Client: The target is SigW, an ECF RNA polymerase sigma factor from Bacillota, possibly just one domain of it. The binder is a minibinder of 64 residues. How does the starting design sit?
Target sequence: MQDIEQIYTKYAVQVYKYLFSLCRDPHTAEELTQETFFRAMKSIDSFRGECRLYVWLCQIAKNLWIKERRRQQRVDREEPGDEIPSKAMQPDEEVIARDERMCLYKSLHQLPEPVREVMYLRISGDFSFREIGEILGRDENWARVTFYRGKQKIREENRHEM
Starting binder sequence: MSLFDRFVRFMARLLAAAKAAIESSPDPGSEGVLVAEFLLRQSTRFLRNEPPYRRRYRRAQRRQ

Backbone model:
């Protein structure tokens, strides 16, 4: 495996989905996907296969998202905002989503960033806890504990007893 | 030919392949078509303008 073109064809969609799960904006996710592969192209000769190629791509993508988030936070401070409307809402939740996967993703959205990300990578990316640690700059045990914490929070939400 | 120039050529090939896949598919909602549409947007965006990553690459290259 040495051809960035084959790598792009195989992984671009998966990298995009990961970035979209982080930034929630299709435009940003598409830009960062292209930047990820541009950076991979520059670095592919120094990749030694210490991890799966997809793990390595996600590491690059995560670093780019961190930089982009810092840039966006700086812009947000420049013109902070408006009120937060209480569009909260009389939920007309007689409409029940049949798709359990959709309900799971809604629950993931409410988790703190590091927990949500670990849950997403485990569930959607089929990464091992070691690989999740590598992507996030942490060790395997941290990823495992963090995943357990996320499971507990989701179970609390889904029990619907409170 | 530079690695960047190879990637530009690759994006042009990818654009053509994505268009062909979309045009030949009998099911516009299939996963394959959705993937092809994503690739079409990616390659089109890359080829139309100097995207931010391309501008950043030029500046970094100047420092070397």
């Amino acid at each position: 495996m040495q051809d960035i073109e084959q790598i792009y064809t195989k992984y671009a969609v998966q990298v995009y989905k990961y970035l979209f799960s982080l930034c929630r904006d299709p435009h940003t996710a598409e830009e960062l996907t292209q930047e990820t592969f541009f950076r991979a192209m520059k670095s592919i000769d120094s990749f030694r296969g210490e991890c799966r190629l997809y793990v390595w791509l996600c590491q690059i993508a995560k670093n780019l998202w961190i930089k982009e988030r810092r840039r966006q936070q700086r812009v947000d401070r420049e013109e902070p905002g408006d009120e937060i409307p209480s569009k909260a809402m009389q939920p007309d939740e007689e409409v029940i989503a049949r798709d359990e996967r959709m309900c799971l993703y809604k629950s993931l959205h409410q988790l703190p960033e590091p927990v949500r990300e670990v849950m997403y990578l485990r569930i959607s990316g089929d990464f091992s806890f070691r690989e999740i640690g590598e992507i996030l700059g942490r060790d395997e045990n941290w990823a495992r504990v963090t995943f357990y914490r996320g499971k507990q929070k989701i179970r609390e939400e889904n029990r619907h007893e409170m | 030919m530079s690695l960047f120039d190879r990637f530009v050529r690759f994006m042009a090939r990818l654009l053509a392949a994505a268009k062909a896949a979309i045009e030949s598919s009998p099911d516009p909602g299939s996963e394959g078509v959705l993937v092809a549409e994503f690739l079409l947007r990616q390659s089109t965006r890359f080829l139309r303008n100097e995207p931010p990553y391309r501008r950043r690459y030029r500046r970094a290259q100047r420092r070397q």

Consultant: It lays two helices across two helical stretches of the target, roughly residues 4 to 16 and 30 to 42. From binder helix 1, Phe7 and Phe10 reach target Tyr8, joined by Met11 and Leu14, while Leu3 and Phe7 rest on target Met41. From binder helix 2, Phe38 sits against target Ala12, Val13 and Tyr16. Further along that helix the chemistry turns charged: binder Arg41, Arg45 and Arg56 pair with target Glu30, Glu31 and Glu35, and binder Tyr53 and Tyr57 lie against target Phe38. Every structure and every verdict on binding here comes from calculation, not from an experiment.

Client: The first candidate carries L39A, in the middle of binder helix 2. What does trimming that leucine do?

Consultant: Predicted binding is improved, so L39A becomes the running best. Residue 39 only grazes target Tyr8, before and after, so the gain doesn't come from its own contact. The whole pose shifts: binder Leu3 now also meets target Phe38 and Lys42, and Arg6 reaches Met41, while Phe7 and Met11 let go of Tyr8 and Arg41 loses its salt bridge with Glu30. A smaller side chain may simply let the binder settle differently.

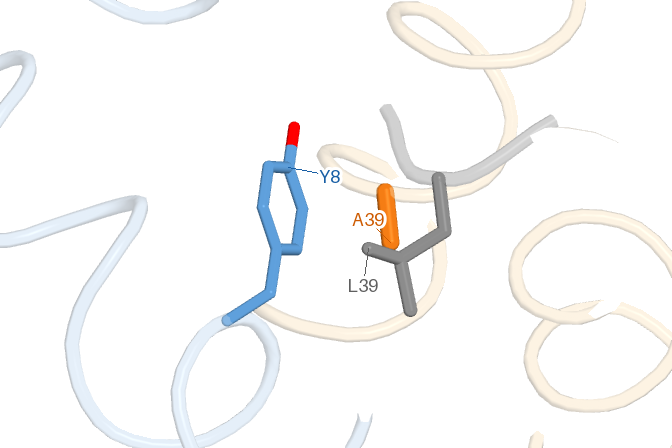
Close-up of L39A, with the old side chain in gray, the new one in orange and target Tyr8 in blue. Throughout, dashed lines are the polar contacts of just the one model drawn; the discussion ignores those that don't recur across predictions.

Client: Next is F38L, on the running best. Phe38 of the binder faces target Ala12, Val13 and Tyr16, and now Val95 too. Can a leucine fill that place?

Consultant: Not fully; the candidate is expected to be a weaker binder, and Phe38 stays. Leu38 still meets Ala12, Val13 and Tyr16 but no longer Val95. Binder Arg41 regains its salt bridge with target Glu30, yet that doesn't make up the difference. Leucine is smaller and lacks the aromatic ring, which probably leaves this greasy patch less well covered.

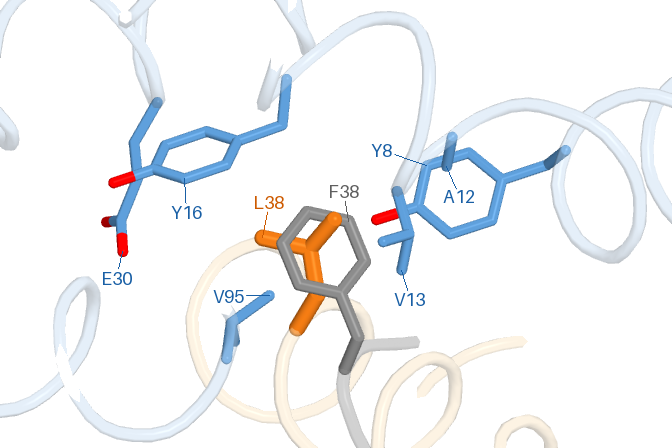
Close-up of F38L, with target Tyr8, Ala12, Val13, Tyr16, Glu30 and Val95.

Client: What about L14W? Leu14, on binder helix 1, rests on target Tyr8, and tryptophan would offer a larger aromatic surface.

Consultant: The calculation disfavors it strongly, and Leu14 is kept. With Trp14 the model no longer settles on a reliable placement for the binder, so there are no new contacts to interpret. The likeliest reason is size: tryptophan is much bulkier than leucine and may not fit beside Tyr8.

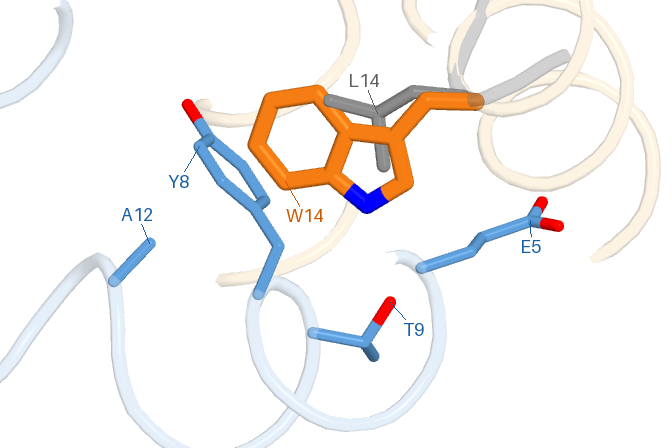
Close-up of L14W, the variant laid onto the earlier design's pose, with target Glu5, Tyr8, Thr9 and Ala12.

Client: Now two edits on helix 1 together, F10K and L14Q. In the running best, binder Phe10 covers target Ile4, Glu5, Tyr8 and Met41, and Leu14 covers Tyr8.

Consultant: This pair is predicted to bind much worse, and neither edit is carried forward. Again the binder has no dependable position in the model. Both edits replace greasy side chains with polar ones where the target offers Ile4, Tyr8 and Met41, which probably costs hydrophobic contact. How the loss divides between them can't be told from this candidate.

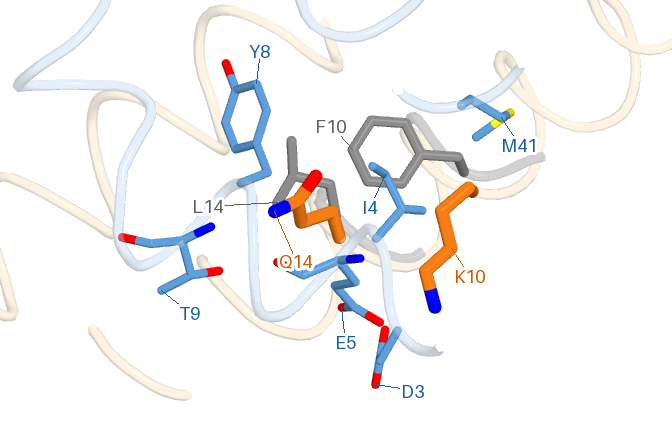
Close-up of F10K and L14Q, the variant laid onto the earlier design's pose, with target Asp3, Ile4, Glu5, Tyr8, Thr9 and Met41.

Client: The next candidate combines K19R on helix 1 with A60K and Q61M near the end of helix 2. None of the three original residues has a steady contact with the target.

Consultant: It is predicted to bind better, and all three edits join the running best. Arg19 still touches nothing on the target. Lys60 forms a salt bridge with target Glu35, though it also comes near the like-charged Arg39, and Met61 lies on target Phe38. Binder Tyr53 gains contact with Glu31 as well. Opposite charge at 60 and a greasy side chain at 61 plausibly suit their neighbors, but the three edits aren't separated.

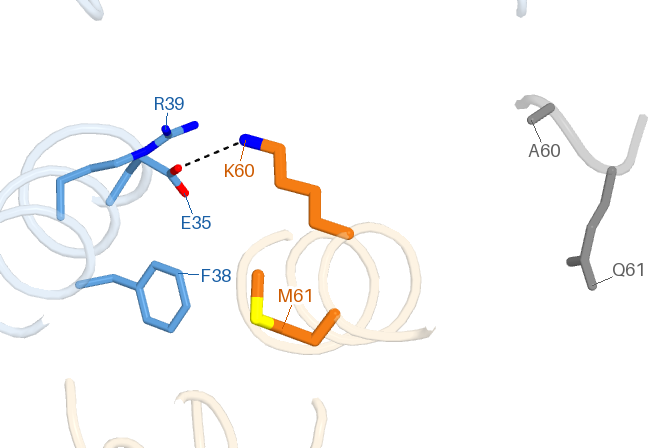
Close-up of A60K and Q61M, the old binder laid onto the new pose, with target Glu35, Phe38 and Arg39.

Client: Then R41S with Q42M, side by side on helix 2. In the running best, binder Arg41 pairs with target Asp92 and also touches Pro91, while Gln42 lies on Glu30 and hydrogen-bonds to Asp92.

Consultant: Predicted binding is sharply reduced, so Arg41 and Gln42 both remain. The model finds no trustworthy pose for the double variant. Serine is short and uncharged and methionine is greasy, so the pair probably gives up the charged and polar partners that Glu30 and Asp92 favor. Which edit matters more stays open.

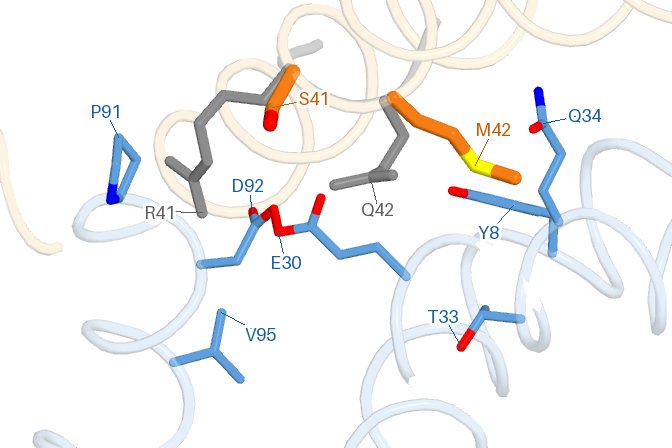
Close-up of Q42M and R41S, the variant laid onto the earlier design's pose, with target Tyr8, Glu30, Thr33, Gln34, Pro91, Asp92 and Val95.

Client: Suppose position 42 gets a positive charge instead: Q42K, together with F46T. Binder Phe46 lies against target Gln34.

Consultant: This one, too, is expected to be a far weaker binder, and the running best is unchanged. Its placement on the target is unresolved. A lysine near Glu30 and Asp92 looks reasonable on charge alone, so the contacts don't explain a problem there. Threonine at 46 is much smaller than phenylalanine and probably covers Gln34 less well, but the two effects can't be pulled apart.

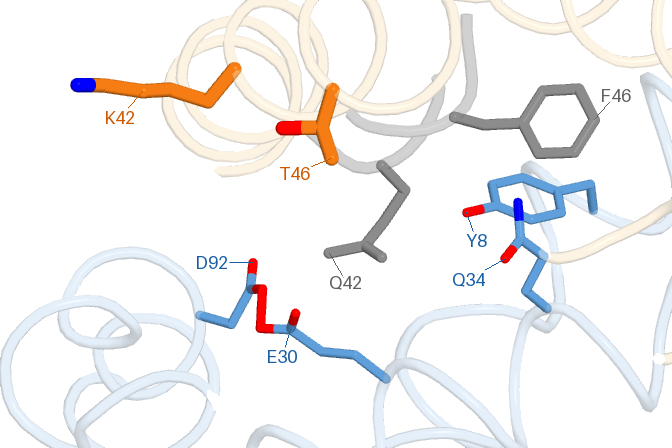
Close-up of Q42K and F46T, the variant laid onto the earlier design's pose, with target Tyr8, Glu30, Gln34 and Asp92.

Client: E37K reverses a charge on helix 2. Binder Glu37 forms a salt bridge with target Arg98. Does losing it hurt?

Consultant: Predicted binding is essentially unchanged, and Glu37 stays for now. Lys37 gives up Arg98 and only brushes target Glu94. Elsewhere, binder Leu34 comes to rest on Glu94 while Gln42 loses its hydrogen bond to Asp92. With opposite charges on the target so close together, either sign at 37 probably meets one friend and one foe.

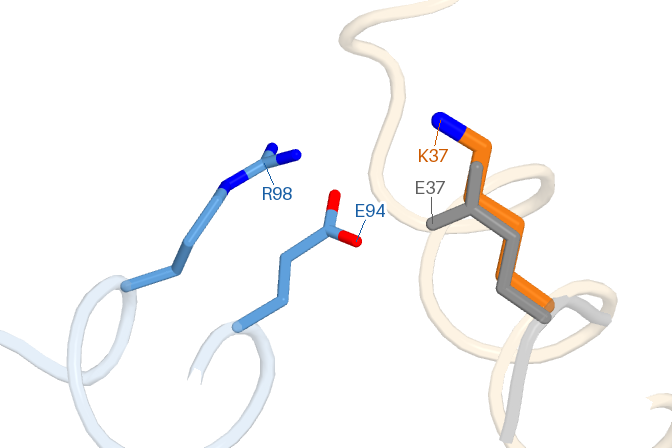
Close-up of E37K, with target Glu94 and Arg98.

Client: L15R puts a charge next to Leu14 on helix 1, at a position with no steady target contact. Is it free to change?

Consultant: No, the calculation disfavors L15R, and Leu15 is retained. Arg15 makes no steady contact with the target either, yet the pose moves. The cause is therefore indirect; perhaps a charged side chain in place of a greasy one disturbs the binder's own packing, though the contacts don't show this.

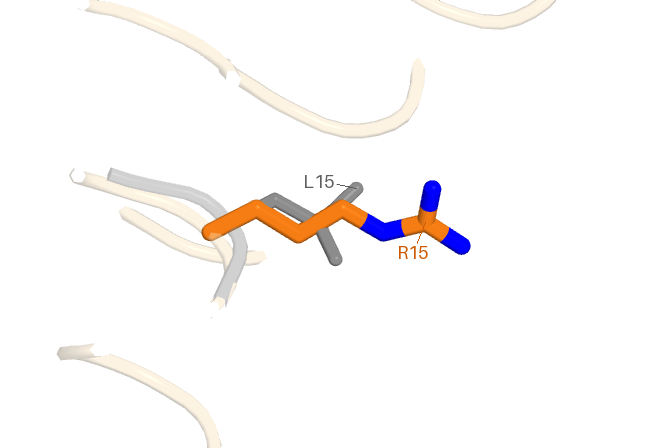
Close-up of L15R, with no target residue near enough to be drawn.

Client: Three edits come together next: P28M in the loop between the helices, and Q42R and Y53K on helix 2. Binder Pro28 grazes target Arg98, and Tyr53 lies on Glu30, Glu31 and Gln34.

Consultant: The candidate is predicted to bind much more weakly, and none of the three is kept. The model can't place it with any certainty. Lysine at 53 would bring a charge toward the two glutamates but lose the aromatic ring that covers them and Gln34, which may be part of the cost. No single edit can be blamed.

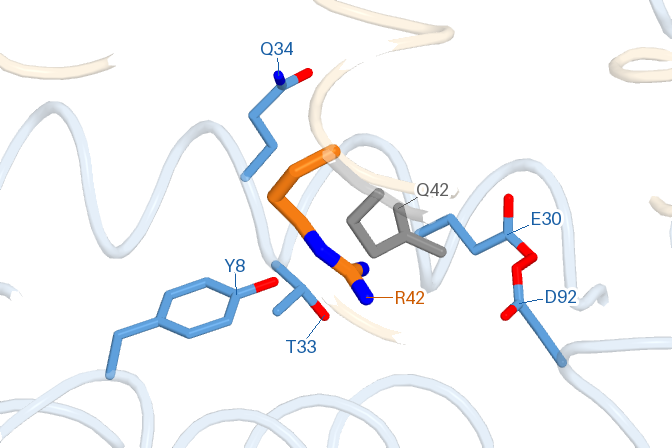
Close-up of Q42R, the variant laid onto the earlier design's pose, with target Tyr8, Glu30, Thr33, Gln34 and Asp92.

Client: Back to position 10, this time with F10W alone. It keeps an aromatic side chain over target Ile4, Glu5, Tyr8 and Met41.

Consultant: Even so, predicted binding falls steeply, and Phe10 remains. No stable arrangement emerges for the Trp10 variant. Since the aromatic character is preserved, the added bulk is the plainest suspect: the space among those four residues seems to suit phenylalanine's size.

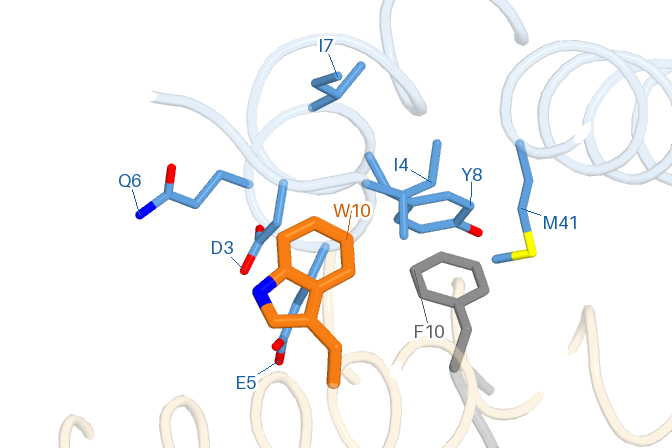
Close-up of F10W, the variant laid onto the earlier design's pose, with target Asp3, Ile4, Glu5, Gln6, Ile7, Tyr8 and Met41.

Client: R6V, also on helix 1, swaps a long charged side chain for a short greasy one. Binder Arg6 rests on target Met41, so might valine do well there?

Consultant: It is expected to be a much weaker binder, and Arg6 stays. The complex loses its well-defined pose. Met41 itself is hydrophobic, so polarity doesn't account for the result; valine's shorter reach is a possible reason.

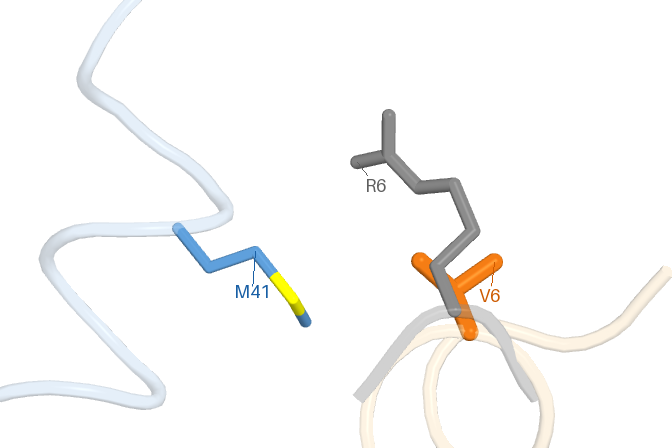
Close-up of R6V, with target Met41.

Client: And R13L? Binder Arg13 only skims target Ile4 and Glu5 in the running best.

Consultant: The calculation disfavors this edit heavily, so Arg13 is kept. Leu13 still skims Glu5, and the listed contacts hardly change, so they don't account for so large a drop. One likely factor is charge: arginine offers Glu5 an opposite charge, and leucine can't.

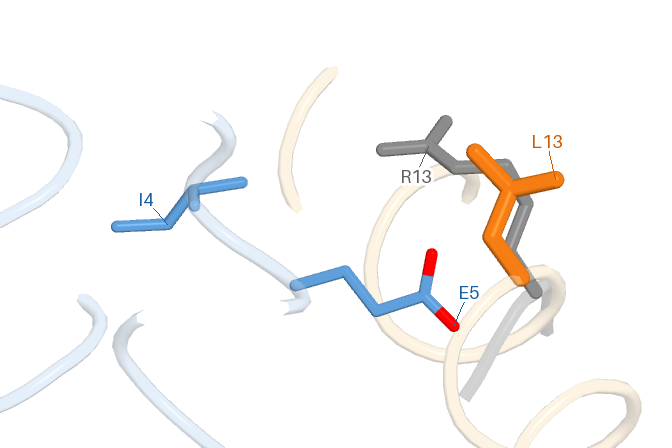
Close-up of R13L, with target Ile4 and Glu5.

Client: The next candidate pairs R58E, late in helix 2, with Q64R at the very end of the chain. Neither original residue has a steady contact with the target.

Consultant: It is predicted to bind far more tightly, and both edits enter the running best. Glu58 and Arg64 still make no steady contact themselves. The pose shifts, though, and other binder residues benefit: Arg13 now lies on target Glu5, Gln42 hydrogen-bonds to Glu30, and Tyr53 hydrogen-bonds to Glu31. Why these two edits bring that about isn't visible in the contacts, nor is each one's share.

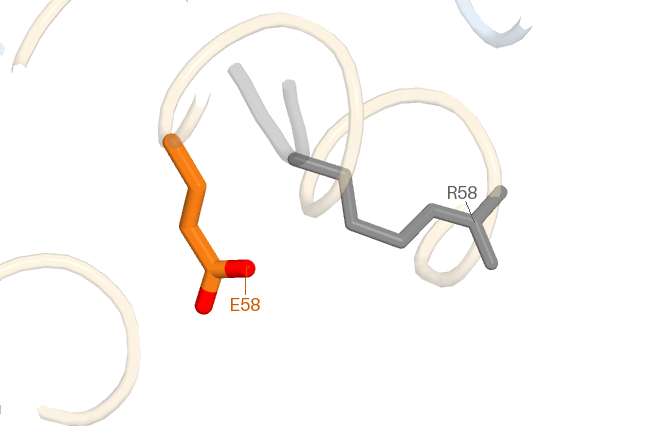
Close-up of R58E, the old binder laid onto the new pose, with no target residue near enough to be drawn.

Client: Y57T removes an aromatic ring from helix 2. Binder Tyr57 hydrogen-bonds to target Gln34 and lies on Glu35 and Phe38.

Consultant: Predicted binding is greatly reduced, and Tyr57 stays. Thr57 has no steady contact with the target. The pose slips as well: binder Leu3 leaves Met41, Phe7 leaves Gln34, Tyr53 loses its hydrogen bond to Glu31, and Arg56 ends up near the like-charged Arg71. Threonine is probably too small to replace what the tyrosine ring covers.

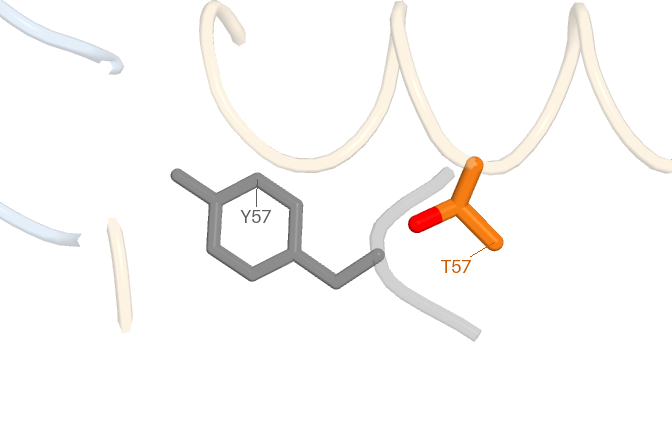
Close-up of Y57T, the old binder laid onto the new pose, with no target residue near enough to be drawn.

Client: Three edits at positions away from the target follow: S2T at the start of the chain, with R9E and A21E on helix 1.

Consultant: The prediction barely moves, so the running best stands without them. None of the three positions has a steady target contact before or after, which fits the flat result.

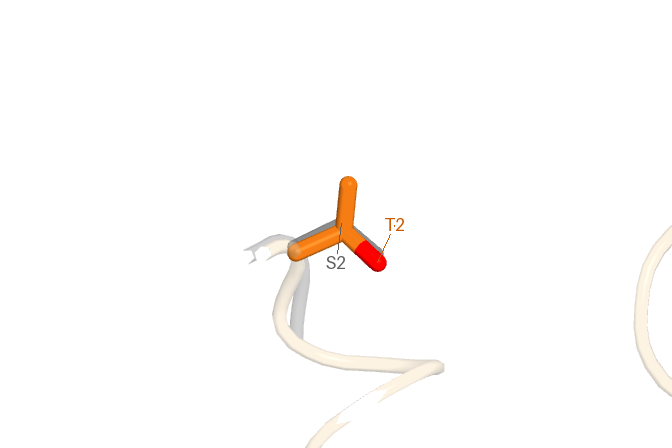
Close-up of S2T, with no target residue near enough to be drawn.

Client: Does A21E on its own behave any differently?

Consultant: It makes no real difference to predicted binding either, and Ala21 is kept. Glu21 is as far from steady target contact as alanine was, so the position looks tolerant of this change.

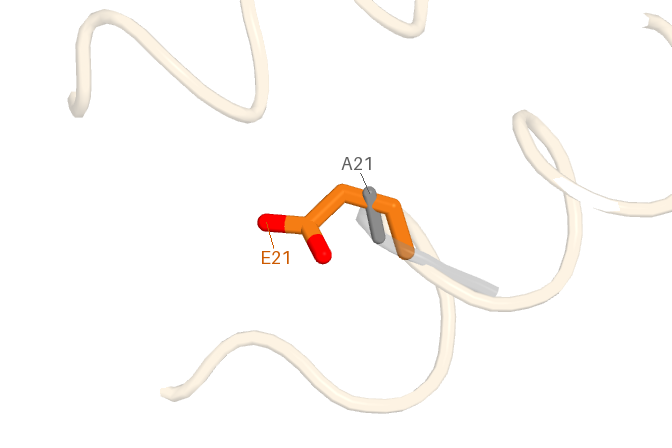
Close-up of A21E, with no target residue near enough to be drawn.

Client: Position 37 again, now with E37L. In the current running best, binder Glu37 no longer pairs with Arg98 and instead sits near target Glu94.

Consultant: This candidate is predicted to bind more tightly, and E37L is carried forward. Leu37 makes no steady contact with the target, so the benefit probably lies in what is removed, a negative charge close to another negative charge.

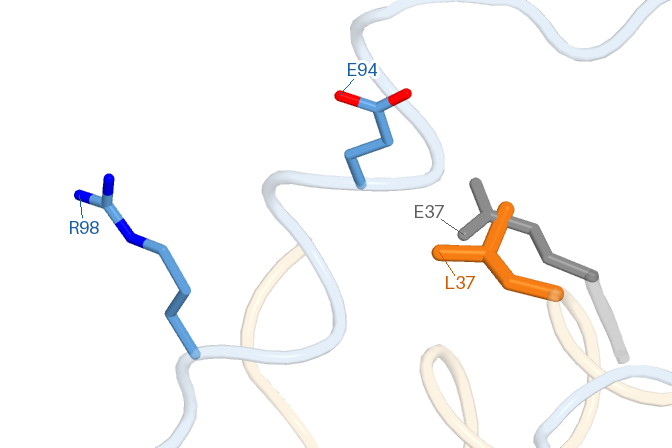
Close-up of E37L, with target Glu94 and Arg98.

Client: Then F10K, A39G and K60A together. They alter the Phe10 contact with Ile4, Glu5, Tyr8 and Met41, the light touch of Ala39 on Tyr8, and the Lys60 salt bridge with Glu35.

Consultant: The trio is predicted to bind far worse, and the running best keeps Phe10, Ala39 and Lys60. The model again yields no reliable pose. Losing a greasy ring at 10 and a salt bridge at 60 are both plausible costs, but the candidate doesn't separate them or isolate the glycine.

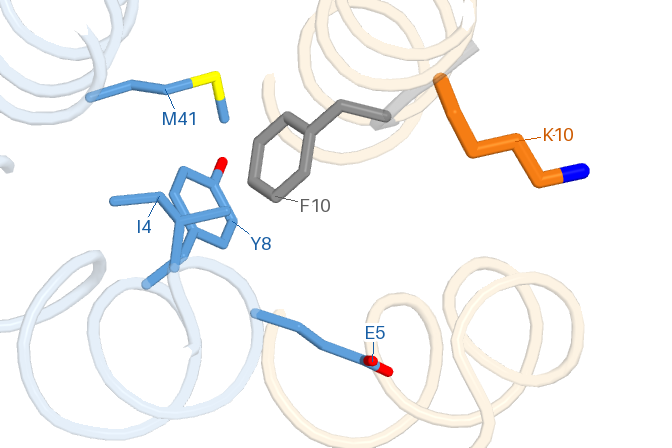
Close-up of F10K, with target Ile4, Glu5, Tyr8 and Met41.

Client: Which design stands as the overall best, and how does it sit?

Consultant: It is the one carrying L39A, K19R, A60K, Q61M, R58E, Q64R and E37L, and it is predicted to bind far better than the start.
Final binder sequence: MSLFDRFVRFMARLLAAARAAIESSPDPGSEGVLVALFALRQSTRFLRNEPPYRRRYERKMRRR

Its helix 2 now reaches a target loop as well: binder Arg55 pairs with Glu83, Arg56 with Asp82 and Glu31, and Arg59 and Arg63 with Glu79, while Pro52 and Tyr53 touch Ile84.

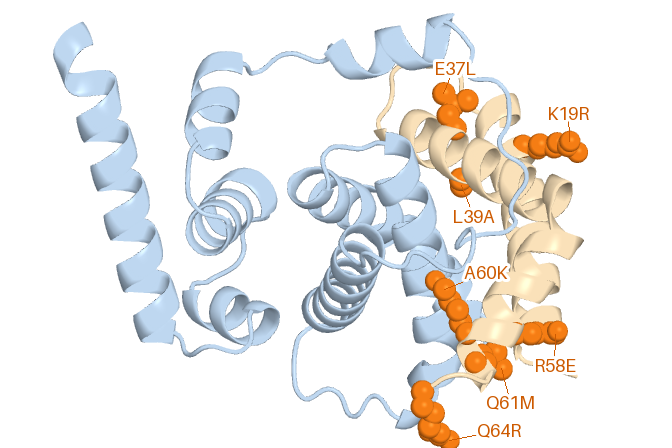
The whole final complex, target in pale blue and binder in pale orange, with side chains that differ from the start shown as orange spheres.

Client: What, then, does this target want from a binder?

Consultant: The predictions favor a greasy face on helix 1 and a mixed aromatic and positive face on helix 2. Position 10 wants phenylalanine: tryptophan alone fails, and lysine fails in both combinations tried. Position 14 wants leucine, since tryptophan is disfavored and glutamine appears only in a failing pair. Phe38 is preferred to leucine against Ala12, Val13 and Tyr16, and Tyr57 to threonine beside Gln34 and Phe38.

Among the charged positions, Arg6 and Arg13 are worth keeping, and the arginines of helix 2 match the target's many acidic residues, although only Arg41 among these contact-making arginines is tested, and only alongside another edit. Gln42 also looks worth keeping, as methionine, lysine and arginine all appear in poor candidates, but always with other edits.

What to avoid is extra bulk at 10 or 14, a charge at 15, and a negative charge at 37 when it lies near Glu94. Alanine is favored over leucine at 39. Positions 2, 9 and 21 tolerate the changes tried, so they offer little to gain. Finally, the gain seen with R58E and Q64R is a reminder that edits without target contacts can still matter, for reasons the contacts leave open.